Q: What surface does this minibinder cover on its target, an N-acetyltransferase domain-containing protein from Bacillota?

Target: MYRYLVNPQLDFDQVLALYQAVGWTNYTDQPDRLRQGLDQSLYVLACMDQDRLVGLLRCVGDGATIIFIQDILVLPDYQRQGIGTELLSQTLATYSKVYQMHLCTDDTAKTRAFYESMGFVDLNDWQCLTYTYAPENNQ

Starting binder: SNLTPEEEEAIKLERMFASIMRVLDLLQGDIDKKLFALAENSINQLNWGIGLFRARAEEFGDPKFLRKLAELESRLESLKEEWERKKAEAERQ

In silico complex, binder last:
């Protein structure tokens, strides 16, 4: 049985290993920045197999009006066991009263099916736009 | 596209309606499984989504979408009442 821990103290080497295993080199290339991000996060939900970190969900926000789910990762060997579903379900239940819960993800059929099955909506279907700041335009 | 702006908005409203209906279906499922906190989250998202639909349907003015709005509002209210009732029953046990 996996254990799910809210805002635990984590072995940072295990955190790096998790991010590396899913190929998030943009974070692992800057480990001090990842550590700062984890330290400043509102909510970190860790899935443990005994002492091993096998999954992680990380949110930022005020916990009252908005939550942004920044990271959801599961070790490749632990995927397809419902860990991602459980991480997301506990987060949604914990922050059941916030006005808005957002995330960004890749536009693939599998990813779309997963989040839509969990009740997420492509904001374009609700006639909302999202924008990202592209600092390259200032060069 | 060869669609007029009015025709484009109607297509967007139909797509929006279908998306909200799907979330209403998921809310029903959460209530049936007694996942009351998840249901609460869906209710909050639906309040927001139906509010967005209302604003656009009222601006568009076609009675078809005002009837669809009434359908969304009625179904959400019915589900909220079921959620409150089942949550209260679970707490008594």
């Amino acid at each position: 049985m996996y254990r799910y821990l809210v805002n635990p103290q984590l072995d940072f080497d295990q955190v790096l290993a998790l991010y590396q295993a899913v190929g998030w080199t943009n974070y692992t290339d800057q480990p001090d920045r990842l550590r700062q991000g984890l330290d400043q996060s509102l909510y970190v939900l860790a899935c443990m197999d005994q002492d091993r970190l096998v999954g992680l969900l990380r949110c930022v926000g005020d916990g009252a009006t908005i939550i942004f789910i920044q990271d959801i990762l599961v070790l490749p060997d632990y995927q397809r066991q419902g860990i991602g579903t459980e991480l997301l379900s506990q987060t949604l239940a914990t922050y059941s009263k916030v006005y808005q819960m957002h995330l960004c993800t890749d536009d693939t059929a599998k990813t779309r099916a997963f989040y839509e099955s969990m009740g997420f909506v492509d904001l374009n279907d609700w006639q909302c736009l999202t924008y990202t700041y592209a600092p390259e335009n200032n060069q | 596209s060869n669609l007029t702006p009015e025709e484009e908005e109607a297509i967007k409203l139909e797509r929006m309606f279908a998306s909200i209906m799907r979330v209403l279906d998921l809310l029903q499922g959460d209530i049936d499984k007694k996942l009351f906190a998840l249901a609460e989250n869906s209710i909050n998202q639906l309040n927001w989504g139906i509010g967005l639909f209302r604003a656009r349907a009222e601006e568009f003015g076609d009675p078809k979408f005002l009837r669809k709005l009434a359908e969304l509002e009625s179904r959400l209210e019915s589900l909220k009442e079921e959620w409150e009732r089942k949550k209260a029953e679970a707490e008594r046990q």

A: Two binder helices cover a patch running from target L92 to K97, and another around target D125, W126 and Q127. Nothing here is measured: structures and outcomes alike are computed predictions.

Q: Binder M16, in helix 1, rests against target W126 and Q127. Is M16Y predicted to be an improvement?

A: No, roughly equal. Tyrosine keeps both contacts, while binder L52 loses target W126. The ring apparently fits but adds nothing, so the start remains the working design.

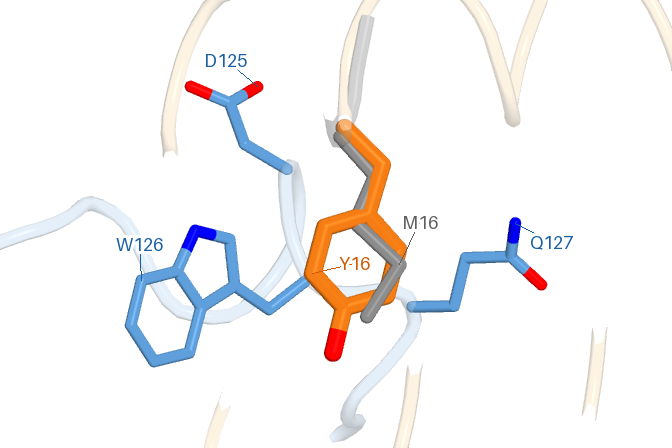
M16Y near target D125, W126 and Q127, with the old side chain gray, the new one orange and target residues blue. Here and below, any dashes link polar atoms that lie close in one sampled model; the description keeps to bonds found in a majority of the models.

Q: Binder S19, in helix 1, hydrogen-bonds to target W126. Up, down or flat: where does S19F send predicted binding?

A: Far down. The variant has no reliable placement on the target. Phenylalanine cannot make that bond and is probably too bulky here.

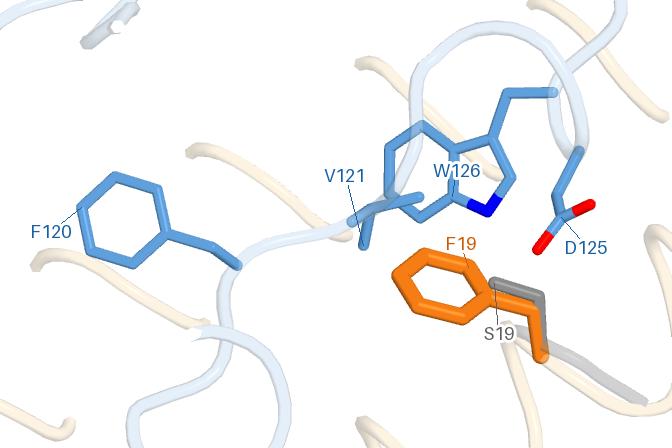
S19F, laid onto the earlier design's pose, near target F120, V121, D125 and W126.

Q: In helix 2, binder A37 contacts target A93, and binder G49 grazes target W126. Is binding lost with A37W plus G49F?

A: Yes, predicted binding declines sharply, and no dependable arrangement emerges. Either large ring could crowd the interface; their effects cannot be separated.

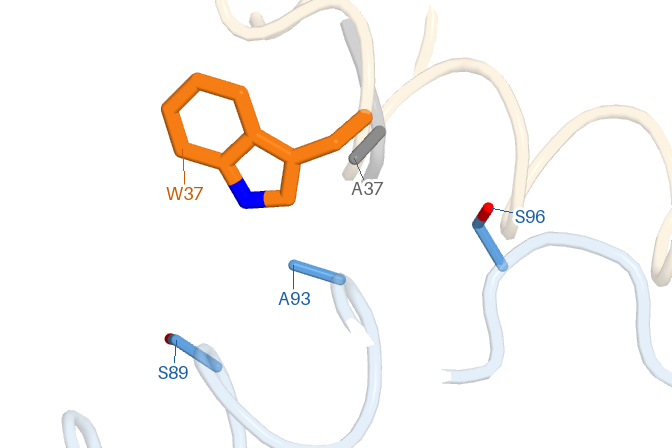
A37W near target S89, A93 and S96.

Q: Binder N41, in helix 2, touches target L92 and S96 and hydrogen-bonds to the L92 backbone. Is binding preserved with N41A?

A: Preserved and improved, in the prediction. Alanine keeps only the target S96 contact. Its small size and preference for helices may outweigh the lost bond. N41A enters the working design.

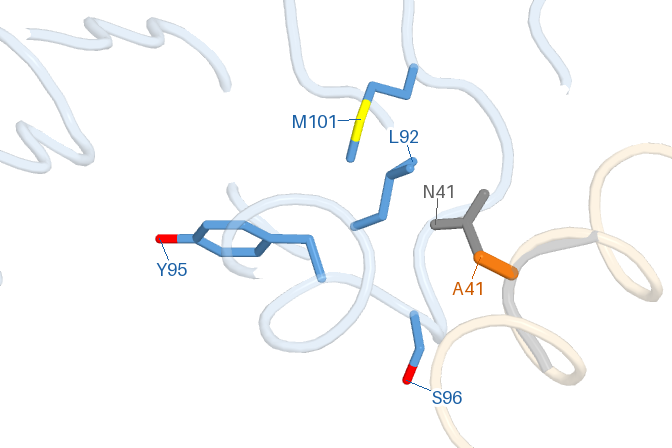
N41A near target L92, Y95, S96 and M101.

Q: One turn along, binder N44 hydrogen-bonds to the backbone of target S96. What is the impact of N44D?

A: Modelled binding strength decreases. Aspartate makes no lasting contact, and binder E40 loses target S96, although binder R22 gains a salt bridge to target D125. The target backbone probably needs a hydrogen-bond donor, which asparagine has and aspartate lacks.

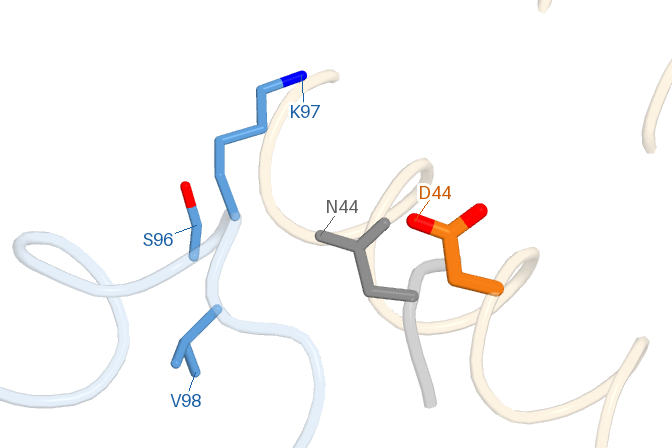
N44D near target S96, K97 and V98.

Q: Back at binder G49, which skims target W126, how does G49M fare against the working design?

A: It is predicted to fare far worse. Methionine presses against target W126 and contacts appear elsewhere, but binder S19 loses its hydrogen bond, and binder K12 and M16 lose target Q127. Bulk here plausibly displaces helix 1, which would also fit the variant containing G49F.

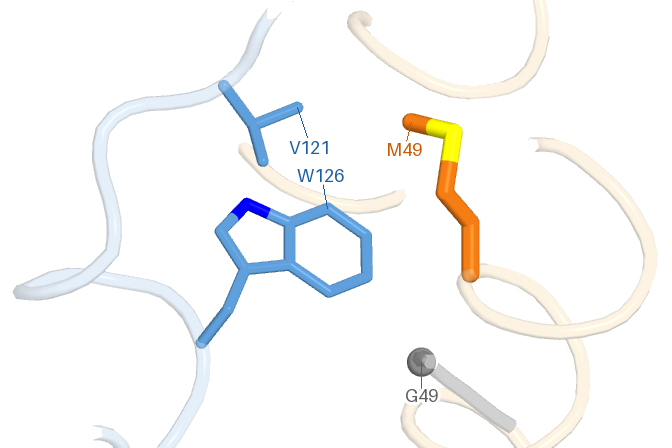
G49M near target V121 and W126.

Q: Binder M16 still lies against target W126 and Q127. Is M16Q a predicted improvement?

A: Yes, an improvement. Glutamine stays against target W126 and hydrogen-bonds to its backbone and to target Q127. Similar in length to methionine, it seems to satisfy polar groups that neither methionine nor tyrosine engages. M16Q is carried forward.

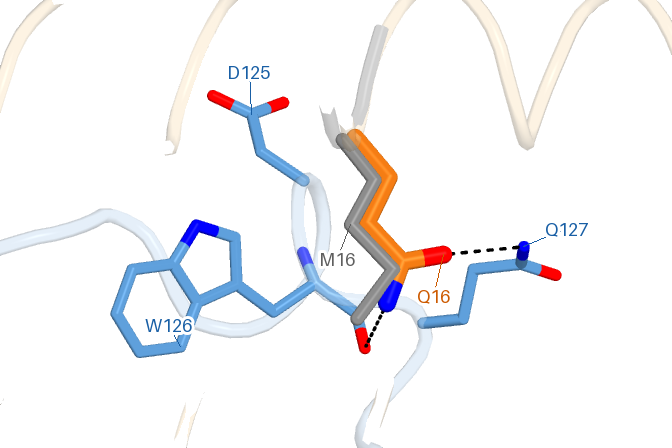
M16Q near target D125, W126 and Q127.

Q: S19R replaces the binder serine bonded to target W126. Is expected binding up, down or flat?

A: Down, by a lot. Arginine forms salt bridges with target E116 and D125, but the bond to W126 is gone. Together with S19F, this suggests the position needs a small polar side chain.

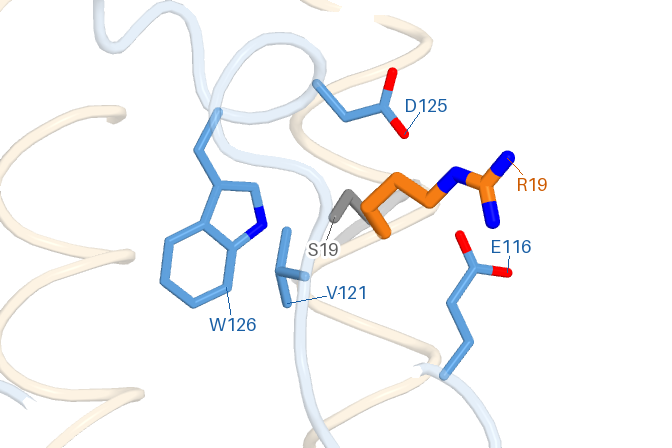
S19R near target E116, V121, D125 and W126.

Q: Binder R56, in helix 2, lies against target Q127 and hydrogen-bonds to it. Is binding lost with R56V?

A: Yes, computed binding declines. Valine keeps the contact without the bond. Binder E9 now bonds to target Q127, but binder R15 loses its salt bridge to target D125. A branched, nonpolar residue may suit neither the helix nor this polar neighbor.

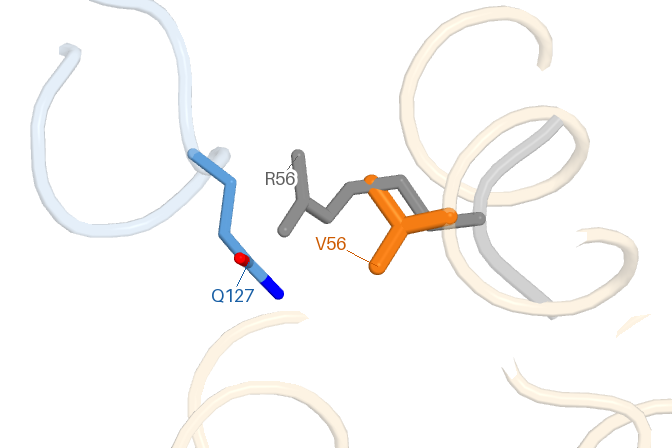
R56V near target Q127.

Q: Binder L52, in helix 2, sits against target W126 and C128. Is binding preserved with L52V?

A: No, it is predicted to be reduced. Valine hardly reaches target W126, binder W48 loses target Q100 and H102, and the binder R15 salt bridge disappears. Leucine's extra reach probably matters.

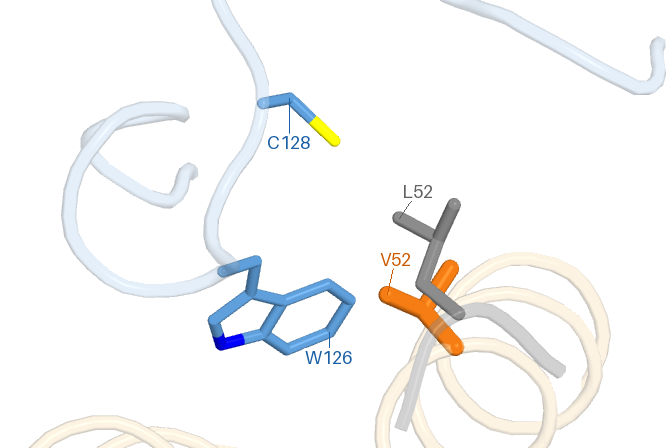
L52V near target W126 and C128.

Q: Binder Q45, in helix 2, hydrogen-bonds to the target G119 backbone and contacts target W126. What does Q45Y do?

A: Predicted binding strength decreases. Tyrosine only brushes those two residues, likely because its rigid ring cannot reproduce the flexible amide's bonding geometry.

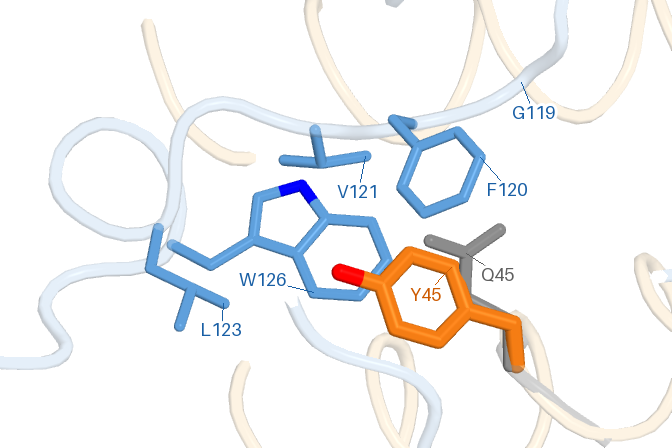
Q45Y near target G119, F120, V121, L123 and W126.

Q: Binder R56 bonds to target Q127, while binder E73, in helix 3, has no persistent target contact. How does R56N with E73I fare?

A: About equally in the prediction, so neither is kept. Asparagine grazes target W126 and Q127, and isoleucine stays out of the interface. Binder E9 gains its bond and R15 loses its salt bridge, just as with R56V, so those shifts alone cannot explain valine's decline.

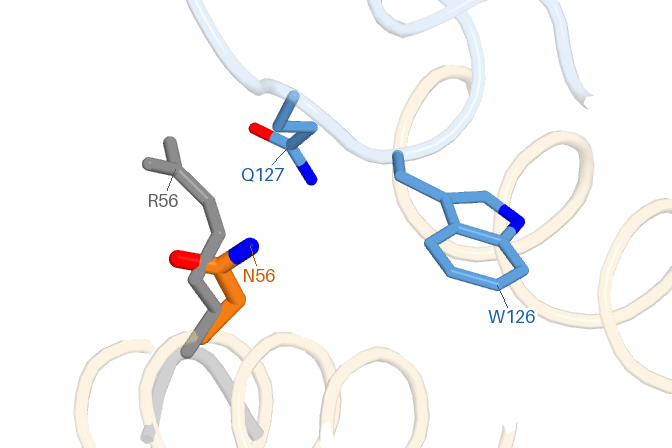
R56N near target W126 and Q127.

Q: Binder S42, in helix 2, lacks a stable target contact, and binder R56 still bonds to target Q127. Is S42K with R56K predicted to improve on the working design?

A: Yes, and both are kept. Binder K42 lightly touches target M118 and G119. Binder K56 rests on target Q127, which bonds to binder E9, while binder Q16 loses its backbone bond. These contacts do not clearly explain the gain, and neither mutation can be credited alone.

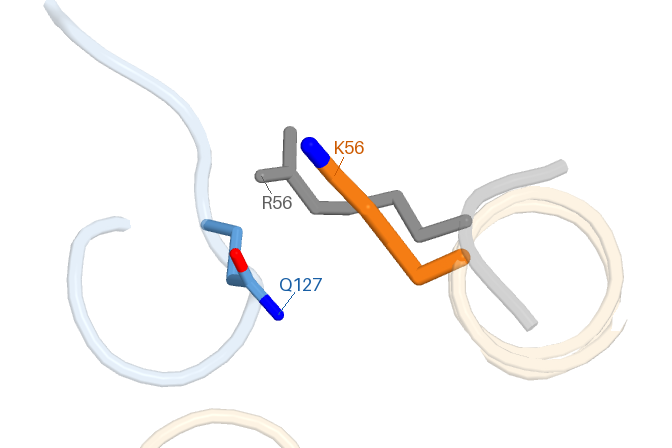
R56K near target Q127.

Q: In helix 2, binder E40 hydrogen-bonds to target S96 and forms a salt bridge with target K97; binder Q45 bonds to target G119 and touches W126. Up, down or flat for E40R with Q45S?

A: Down, as modelled. Arginine touches target S96 and K97 without either bond, and serine scarcely reaches target W126. Charge repulsion, the shortened side chain or both could be responsible.

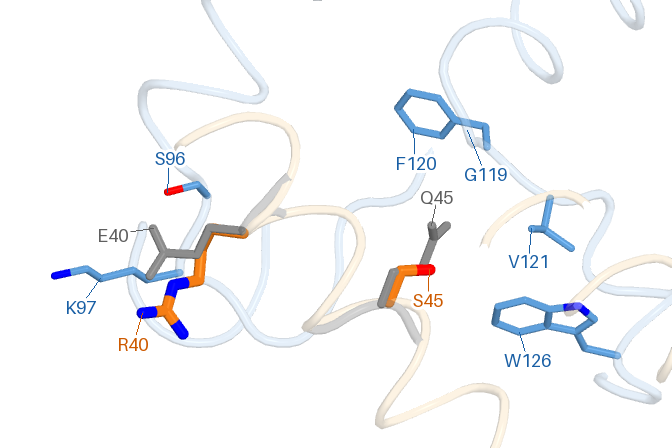
E40R and Q45S near target S96, K97, G119 and W126.

Q: Binder V23, in helix 1, makes only glancing contact with target G119, V121 and W126. Is binding lost with V23Y?

A: Yes, predicted binding declines steeply. Tyrosine settles against all three and bonds to the target G119 backbone, while binder R22 loses target E116 and binder E40 packs less against target K97. Crowding is possible, but the contacts do not account for so large a drop.

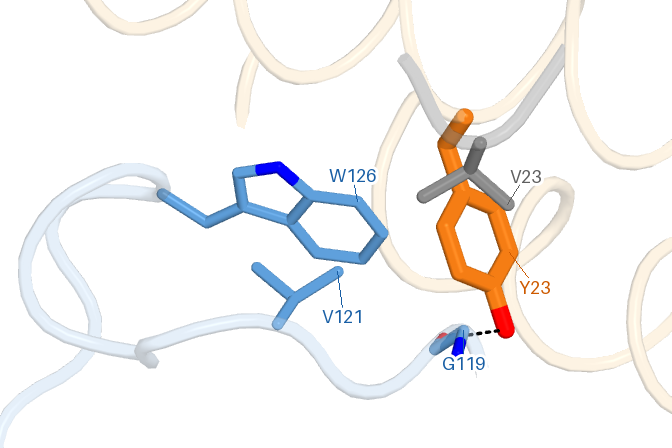
V23Y near target G119, V121 and W126.

Q: Binder W48, in helix 2, spans target Q100, L123 and W126. Is binding preserved with W48T?

A: Yes, predicted binding is essentially preserved. Threonine holds no consistent contact, and binder E40 loses its salt bridge. The tryptophan may contribute less than its contacts suggest. The working design is unchanged.

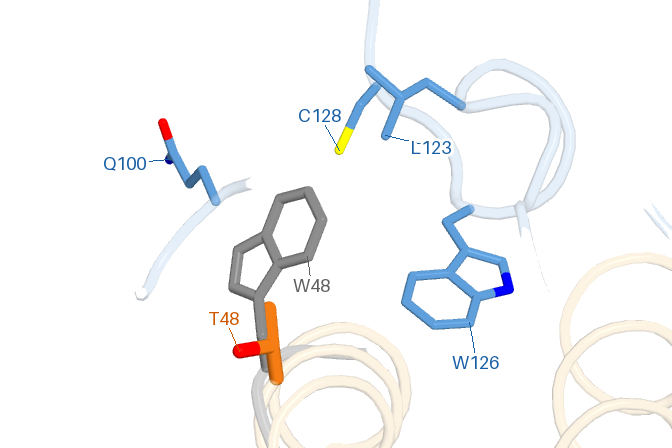
W48T near target Q100, L123, W126 and C128.

Q: Which design ranks highest overall?

A: The one carrying M16Q, N41A, S42K and R56K. It is predicted to bind far better than the start, with a confidently modelled interface.

Its sequence: SNLTPEEEEAIKLERQFASIMRVLDLLQGDIDKKLFALAEAKINQLNWGIGLFRAKAEEFGDPKFLRKLAELESRLESLKEEWERKKAEAERQ

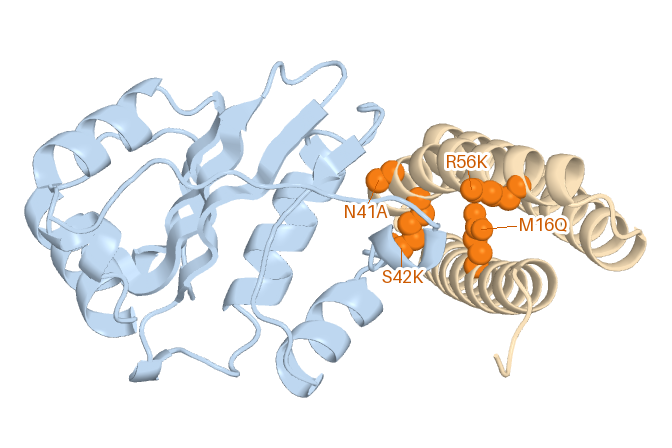
The final complex, with the target pale blue, the binder pale orange and side chains that differ from the start as orange spheres.

Q: What does this target want from a binder?

A: Around target W126, the predictions favor a close fit: binder glutamines at 16 and 45 for hydrogen bonds, a small polar serine at 19, glycine at 49 and leucine's reach at 52. Near target S96 and K97, they favor binder alanine at 41, the donor asparagine at 44 and, less certainly, glutamate at 40. Binder lysines at 42 and 56 are favored as a pair, while tryptophan at 48 appears replaceable.

They disfavor bulk at binder positions 19, 23 and 49, even when it adds contacts, along with aspartate at 44, tyrosine at 45 and valine at 52 or 56.